# Shaping a minibinder's interface with shikimate kinase

The starting design is an 89-residue minibinder that lays its N-terminal strand between strands of a Bacteroidota shikimate kinase and rests helices against the neighbouring surface. All structures and binding outcomes here are computed, not measured.

Target sequence: MASGKSWLGRNLARELGLDFYDLDAMVEEKTGKTISAIFDEEGEEKFREKEREALHSTAELDNCVIATGGGTPCFYDNMQWMNTQGITLFIDAPVELLVKRLLGNEKRPLVKGMDEQQLTRFIEEKLAERLPFYNQSHLCLQPDGHSDRHLEVLVDYLGRFI

Starting binder sequence: SGPPLLIRTKKIRKYIADLRRNYFEEKKKYKTKEEREEVGKELYRELIRAQRRGESYDTHLKISVGINVLISIFGLDAKKLQEEVKAEQ

Computed backbone of the complex, before any changes:
Amino acid sequence: MASGKSWLGRNLARELGLDFYDLDAMVEEKTGKTISAIFDEEGEEKFREKEREALHSTAELDNCVIATGGGTPCFYDNMQWMNTQGITLFIDAPVELLVKRLLGNEKRPLVKGMDEQQLTRFIEEKLAERLPFYNQSHLCLQPDGHSDRHLEVLVDYLGRFI
Amino acid sequence: SGPPLLIRTKKIRKYIADLRRNYFEEKKKYKTKEEREEVGKELYRELIRAQRRGESYDTHLKISVGINVLISIFGLDAKKLQEEVKAEQ
Repeated sequence: MASGKSWLGRNLARELGLDFYDLDAMVEEKTGKTISAIFDEEGEEKFREKEREALHSTAELDNCVIATGGGTPCFYDNMQWMNTQGITLFIDAPVELLVKRLLGNEKRPLVKGMDEQQLTRFIEEKLAERLPFYNQSHLCLQPDGHSDRHLEVLVDYLGRFI
Repeated sequence: SGPPLLIRTKKIRKYIADLRRNYFEEKKKYKTKEEREEVGKELYRELIRAQRRGESYDTHLKISVGINVLISIFGLDAKKLQEEVKAEQ
């Protein structure tokens, strides 16, 4: 559920004069398969191996923002590795905001057929699994619902480090 | 909630590399695992105190990176340390 991450990551990269990479797209490019096809044909373990390999290959990249997949930090030593490779940033949006964004995006197969209550439970369960890893980020921000202001704040925080 | 973004520049990489080298050299001054752990914990406490005194987000962010590198190089338990420091307050 990454539409907000792609927008924020792309715009942050643009404002800082950096390149943008999406790790899921890198996995798809390297394998010639969609993420769904890898899961269906090879299983999650194989996908996580390919994801880790793609993540490590980013060590060759510089002057960039890399958007990771939802599960990326949760496997192997990926979160620890990422923390040695650059600055990590987690946007800790309220569940209510995530539910609103997903209900407005009916093109996502995982949310098709879910009502608001079912979607809320789904997101809460996924976050409970993932938050212990996401919270290891160097910078964690809790948005107040105004995305343009969050971008300005992030550019100011990071600009002195860039 | 989105998954973390990873931001990398030459300046960031140099900062992390310098920190890793500095903490590695500090760790080498001590012979036993117990000595290294105690030094690592004391350095952690110094960084936490410095972060609380910090007046800018730039300083706060740099110290957050430093804490992460320290934990990595010294092999510290971040959750246990956070609990120990909290209990000392």

The binder's strand runs from P4 to R8. Its backbone hydrogen-bonds to target N63, C64 and I66 along one edge and to target I87 and L89 along the other, while its side chains meet largely hydrophobic surroundings. After a turn at T9, the binder's first helix lies against target T84, G86, I87 and F161. Its third helix reaches target H138, Y157, R160 and F161.

## The helices near the target's C-terminus

The first candidate carries K11I, in the binder's first helix, and is predicted to bind about as tightly as the starting design. The lysine rests against target F161, whereas the isoleucine touches the adjacent I162. Trading one hydrophobic neighbour for another seems to offer little, and K11 stays.

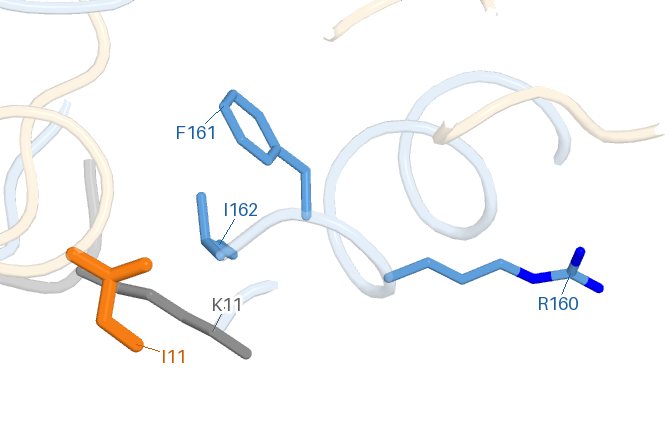
K11I near target R160, F161 and I162, with the old side chain in gray, the new one in orange and target residues in blue. These views use one predicted model apiece and draw its polar contacts as dashes; the description keeps to bonds found in a majority of the models.

With Y57W, in the third helix, the modelled interface is essentially unchanged in quality. Either aromatic ring lies against target Y157, so the larger indole finds no new partner. A salt bridge appears between binder R13 and target D62, but without a net benefit, and the change is dropped.

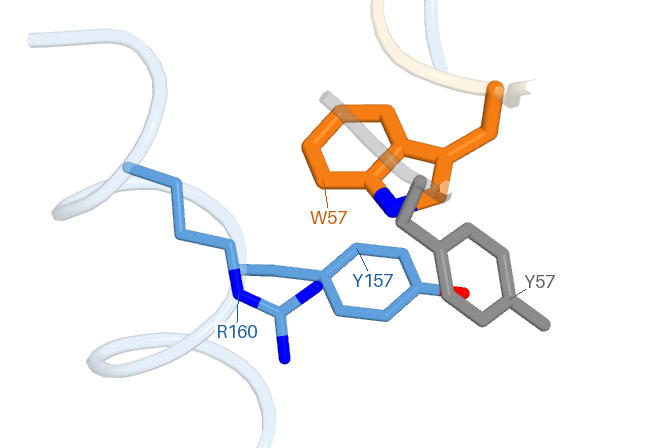
Y57W beside target Y157 and R160.

## The ends of the strand

P4V, at the start of the binder's strand, is predicted to stabilize the complex. Proline already makes a hydrogen bond to target T68 through its backbone and touches target P73, M79 and Y134. Valine exchanges the M79 contact for target F90 and adds a backbone-to-backbone bond with T68.

Nearby, binder G2 and P3 gain backbone bonds to target T68 and I91 respectively, as P3 shifts from target T68, G69 and G70 toward F90. Proline has no amide hydrogen to donate, while valine has one and favors an extended backbone, so better strand pairing is a plausible explanation. This candidate becomes the best design so far.

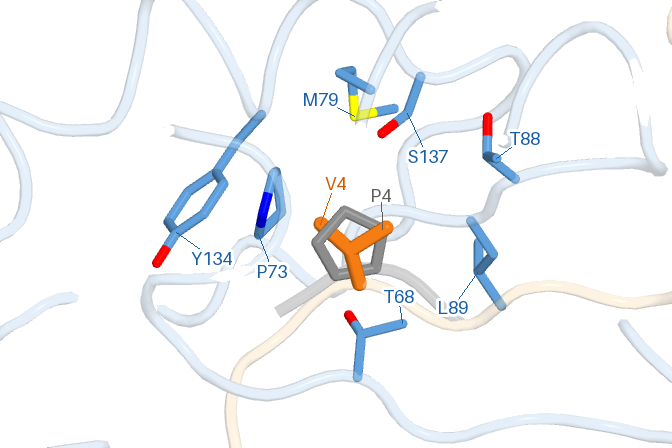
P4V among target residues including T68, P73, M79 and Y134.

At the strand's other end, R8D neither stabilizes nor destabilizes the modelled complex appreciably. Arginine hydrogen-bonds to target T58 and Q85, which the much shorter aspartate does not reach, and binder L6, I7 and K10 lose contacts too. Backbone pairing with target N63 and C64 survives, however, and binder R13 picks up a bond to the backbone of target L61. That may be why even a charge reversal is tolerated. R8 is kept.

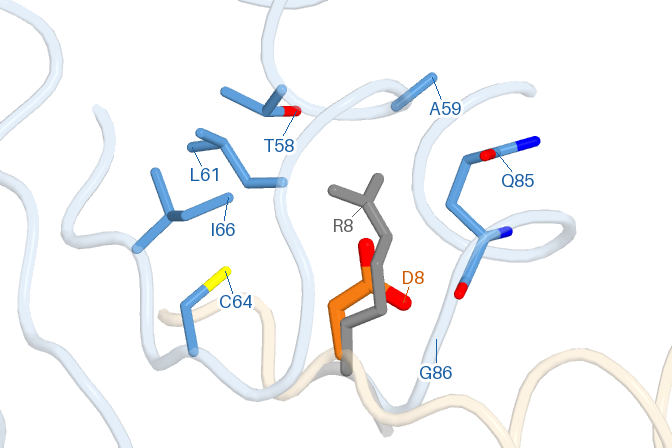
R8D with target T58, L61, C64 and Q85 among its neighbours.

## Along the third helix

The next candidate introduces H60L in the third helix, and the modelled interface improves greatly. Neither histidine nor leucine makes lasting contact with the target, so direct contacts do not explain the result.

Elsewhere, binder T9 gains a hydrogen bond to the backbone of target F161, binder K11 settles against that same residue, and binder I16 meets target I87. Binder T9, Y57 and L61 lose their respective contacts with target I162, Y157 and I87. Leucine is hydrophobic and a good helix former, so it might improve the binder's own packing and the way it presents its surface, but that is an inference. H60L joins P4V in the best design so far.

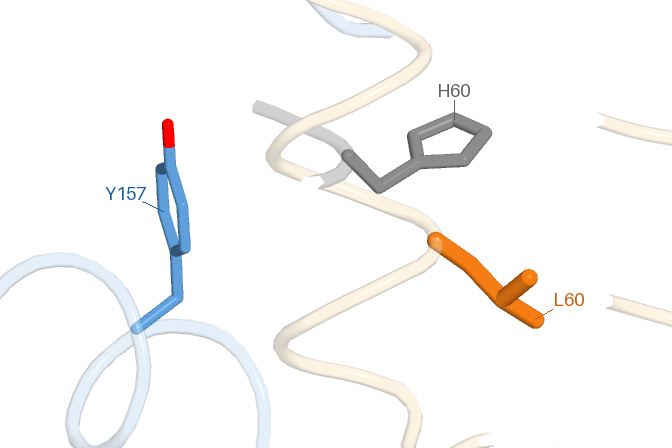
H60L with target Y157 nearby.

Further along this helix, I73V leaves predicted binding about where it was. The change removes a methylene group from a side chain that has no persistent target partner before or after, so there is little at the interface for it to alter. I73 remains.

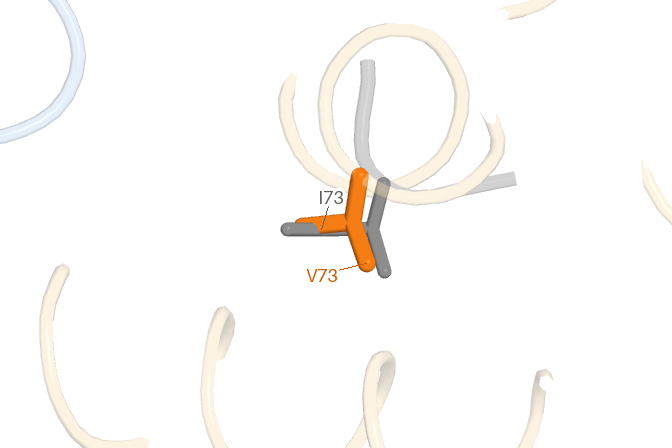
I73V, with no target residue close enough to be drawn.

Next door, S72G also makes no clear difference to the modelled interface. Neither serine nor glycine steadily engages the target in this comparison. Glycine usually costs some helix stability, but no penalty is evident here, and with nothing gained the serine is retained.

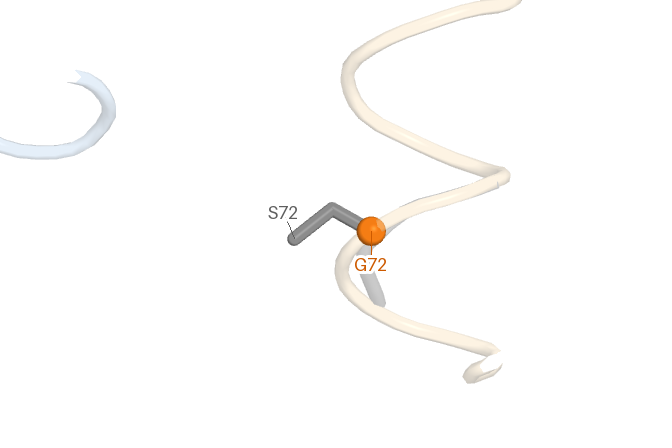
S72G, shown without target residues because none lies close enough.

## The N-terminal loop and the helix faces

The G2N candidate, altered in the loop before the strand, is predicted to bind about as tightly as the best design so far. Glycine pairs backbone to backbone with target T68. Asparagine instead bonds to that backbone through its side chain and leans on target A67. Binder P3 gains target G70, while binder V4 swaps target F90 for M79. This looks like an even exchange, and G2 stays.

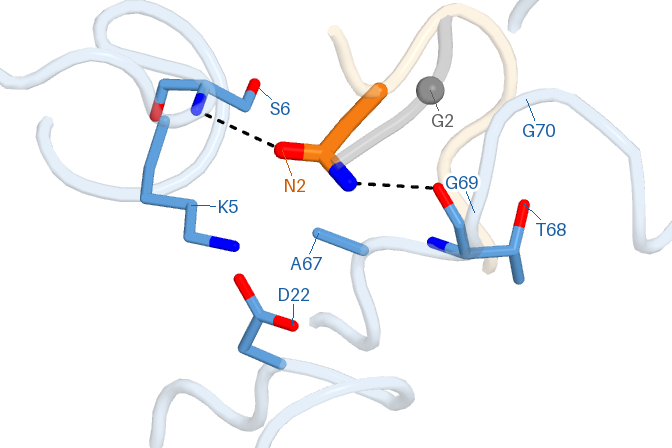
G2N near target residues including A67, T68, G69 and G70.

Back in the third helix, Y57M has little effect on the predicted stability of the complex. In the best design so far the tyrosine sits against target V153, and methionine does the same. Together with the tryptophan result, this suggests that several bulky side chains will serve and that a ring is optional. The change is not carried forward.

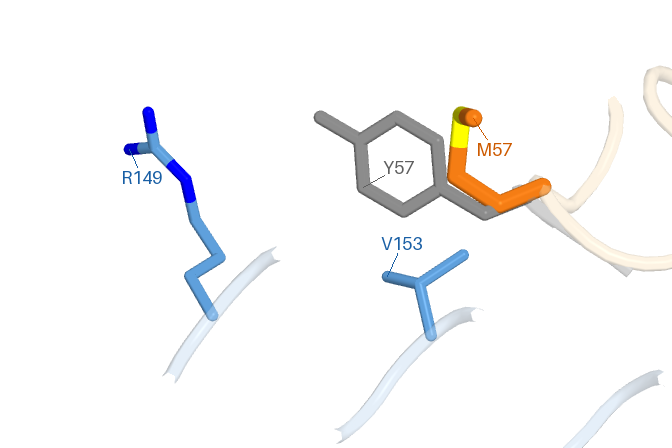
Y57M beside target R149 and V153.

The modelled interface holds steady with R13K, in the first helix. Arginine's hydrogen bond to the backbone of target A59 gives way to lysine lying against target Q85. The positive charge is preserved and that particular bond appears dispensable, but lysine offers no advantage, so R13 is kept.

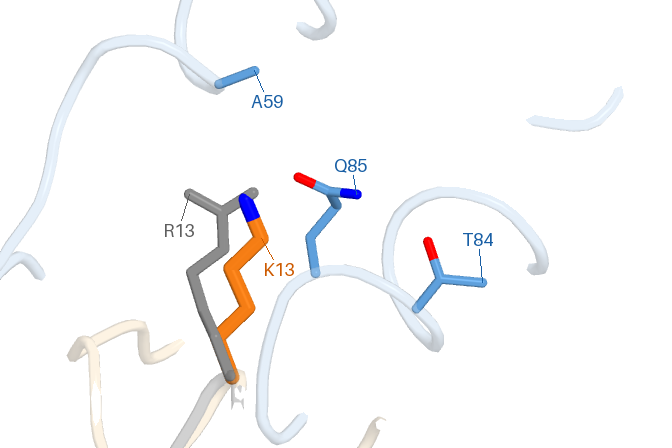
R13K with target A59, T84 and Q85.

## The turn and the strand's side chains

T9W, in the turn between the strand and the first helix, is predicted to destabilize the complex severely. Threonine touches target L18 and hydrogen-bonds to the backbone of target F161. Tryptophan contacts target L16, L18 and I162 but loses that bond.

Binder K11 also lets go of target F161 and I162, and binder I16 leaves target I87. New contacts, including those of binder L61 and K62 with target F161, do not compensate. The bulky indole probably disrupts the way the target's C-terminus fits against the turn. T9 stays.

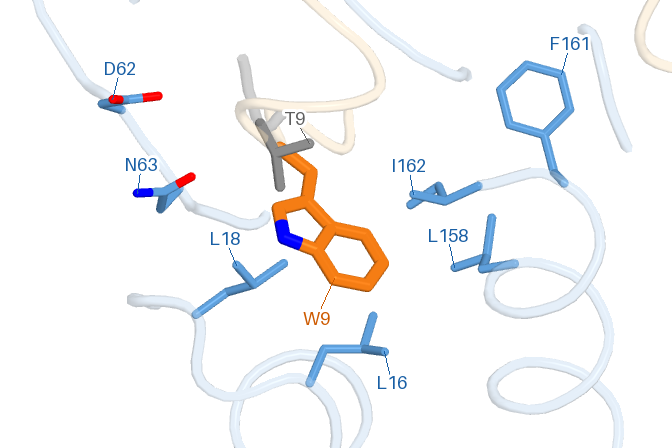
T9W among target residues including L16, L18, F161 and I162.

Within the strand, L5V gives a candidate with much the same predicted binding. Valine preserves the backbone bond to target L89 and the packing with target V65, A67 and L89, but falls short of target G9 and I91. Its neighbours may make up the difference, since binder V4 gains target M79 and binder I7 gains target I87 and L158. The design keeps L5.

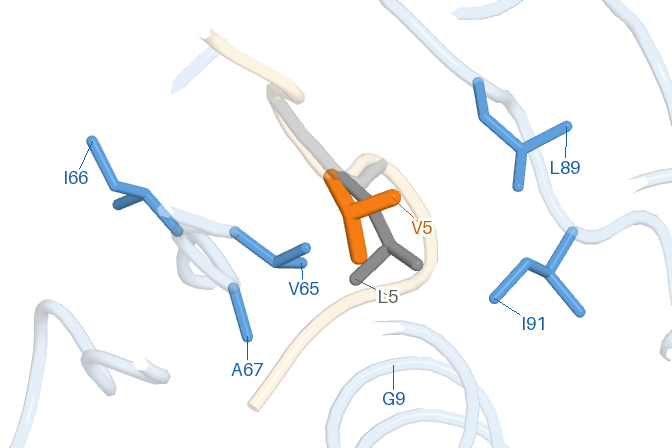
L5V surrounded by target G9, V65, I66, A67, L89 and I91.

R8K, at the end of the strand, leaves the modelled interface no better and no worse. Lysine reproduces arginine's bonds to the backbone of target T58 and L61, loses the one to target Q85, and rests against target C64. Binder R13 also forms a salt bridge with target D62. As with aspartate, backbone pairing to target N63 and C64 persists, which suggests it matters more than the identity of the side chain. Arginine remains.

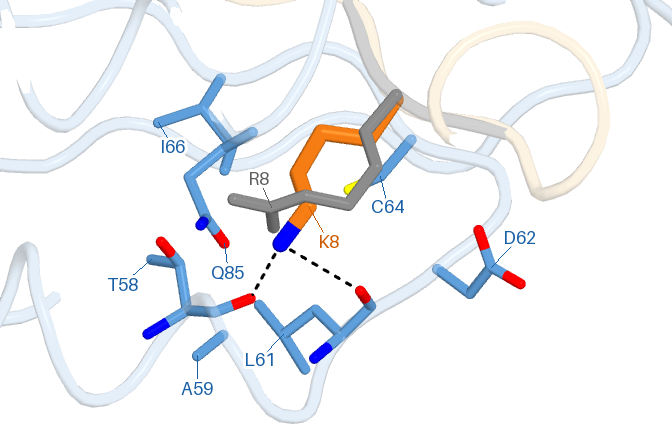
R8K near target residues including T58, L61, C64 and Q85.

For L6T, in the middle of the strand, the predicted stability of the complex barely moves. Threonine maintains the backbone bond with target I66 and the contact with target G86, but gives up leucine's packing against target I66, M82 and Q85. Binder V4 now reaches target M79 and M82, which, along with threonine's preference for strands, may offset the loss. The change is not adopted.

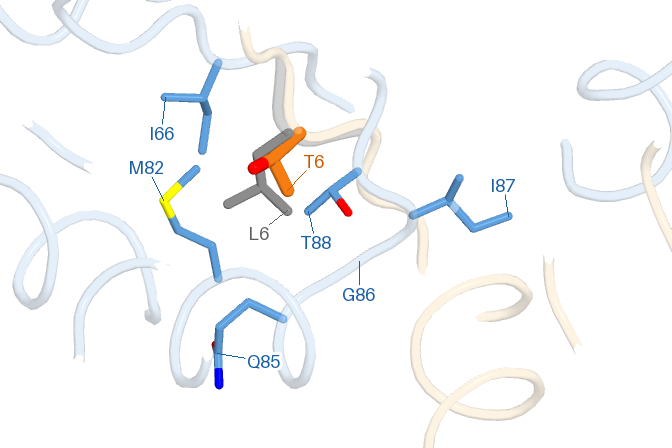
L6T with target I66, M82, Q85, G86, I87 and T88.

## The third helix's charged contact

With D58E, in the third helix, the binder is predicted to bind about as tightly as before. Aspartate forms a salt bridge with target R160, and glutamate keeps it while also lying against the arginine. Both acids evidently reach this flexible partner, and the extra length brings no clear benefit. D58 stays.

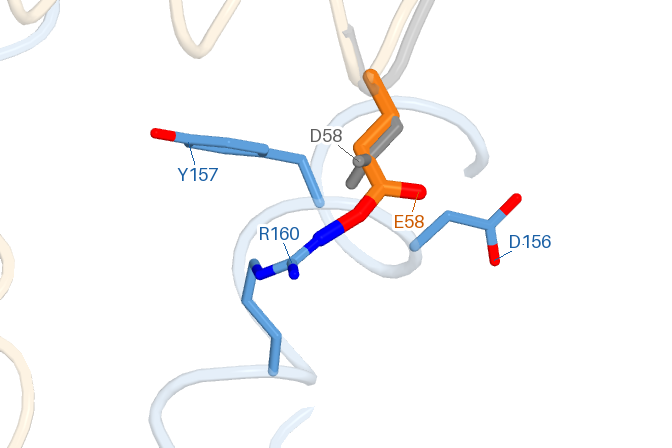
D58E beside target D156, Y157 and R160.

## The centre of the strand

The strand change L5I is roughly neutral for the modelled interface. Like valine, isoleucine holds on to target V65, A67 and L89, including the backbone bond to L89, and loses target G9 and I91. Binder V4 and I7 again pick up target M79 and L158 respectively. This site seems to accept aliphatic side chains of several shapes, and leucine is retained.

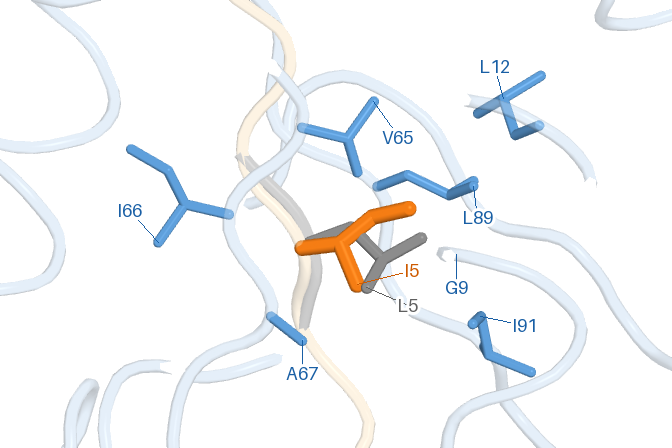
L5I among target residues including G9, V65, A67, L89 and I91.

Two residues along, the I7T candidate is predicted to bind far more weakly. Isoleucine nestles against target L12 and V65, and threonine loses that packing even though the backbone bond to target I87 remains. Binder L6, I16 and R20 also part from target Q85, I87 and T84 respectively, and contacts gained elsewhere do not make up for it.

Both side chains are beta-branched and suit a strand, so the likely problem is placing a smaller, polar group in a hydrophobic site where its hydroxyl finds no partner. I7 is kept.

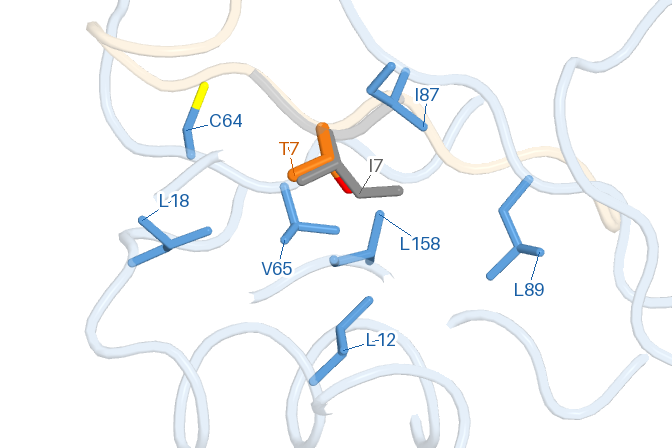
I7T facing target residues including L12, V65, I87 and L158.

With L6K, in the middle of the strand, the modelled interface improves. Lysine keeps the backbone bond to target I66 and the packing against target I66, M82 and Q85. It gives up the contact with target G86 and adds a hydrogen bond to target T58. Binder R8 shifts its bond from the backbone of target T58 to that of A59, and binder R13 forms a salt bridge with target D62, while binder V4 and I16 lose target F90 and T84.

Lysine's long hydrocarbon stem probably stands in for leucine while its amine reaches a polar partner, a combination the short threonine did not provide. The salt bridge alone is a less likely cause, since it also appeared in neutral candidates. L6K is carried forward.

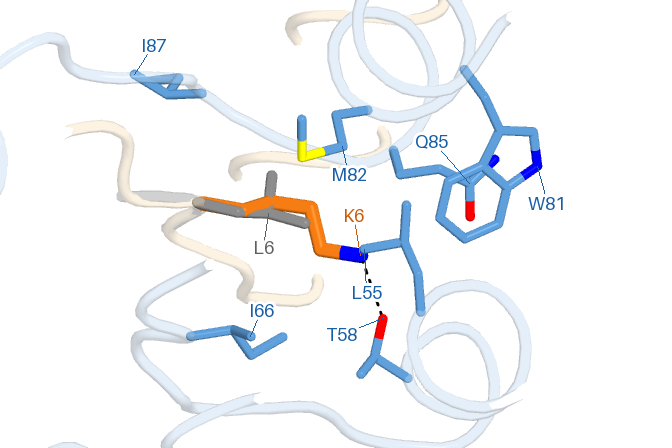
L6K among target residues including T58, I66, M82 and Q85.

## What this target wants from a binder

The best design overall combines P4V, L6K and H60L, and is predicted to bind far more tightly than the starting design, with a confidently modelled interface.

Final binder sequence: SGPVLKIRTKKIRKYIADLRRNYFEEKKKYKTKEEREEVGKELYRELIRAQRRGESYDTLLKISVGINVLISIFGLDAKKLQEEVKAEQ

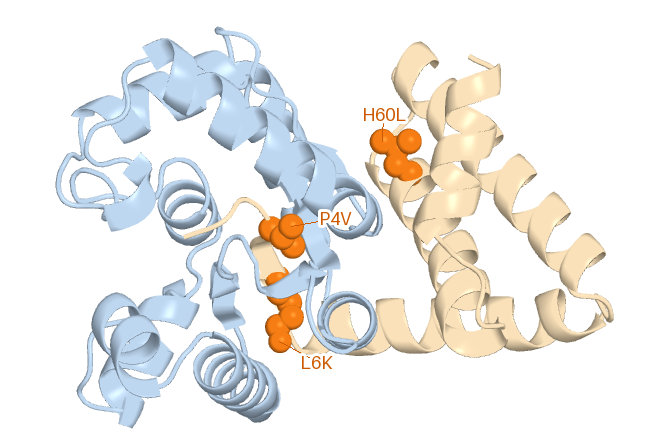
The whole final complex, with the target in pale blue, the binder in pale orange and the side chains changed by P4V, L6K and H60L as orange spheres.

The predictions favor a binder strand that pairs with the target along both edges. At binder position 4 they prefer valine to proline, probably for its free backbone amide. Position 5 accepts leucine, isoleucine or valine. Position 6 does best with lysine, which packs along its length and hydrogen-bonds to target T58. Position 7 appears to need a hydrophobic side chain such as isoleucine against target L12 and V65, while position 8 tolerates either charge with its backbone pairing intact.

Beyond the strand, the models favor a small hydrogen-bonding threonine at binder position 9 and leucine over histidine at position 60, even though that residue has no stable target contact. The helix contacts at binder positions 11, 13, 57 and 58 tolerate the substitutions tried but gain nothing from them. The changes to avoid, on these predictions, are a bulky ring in the turn at position 9 and a small polar side chain at position 7.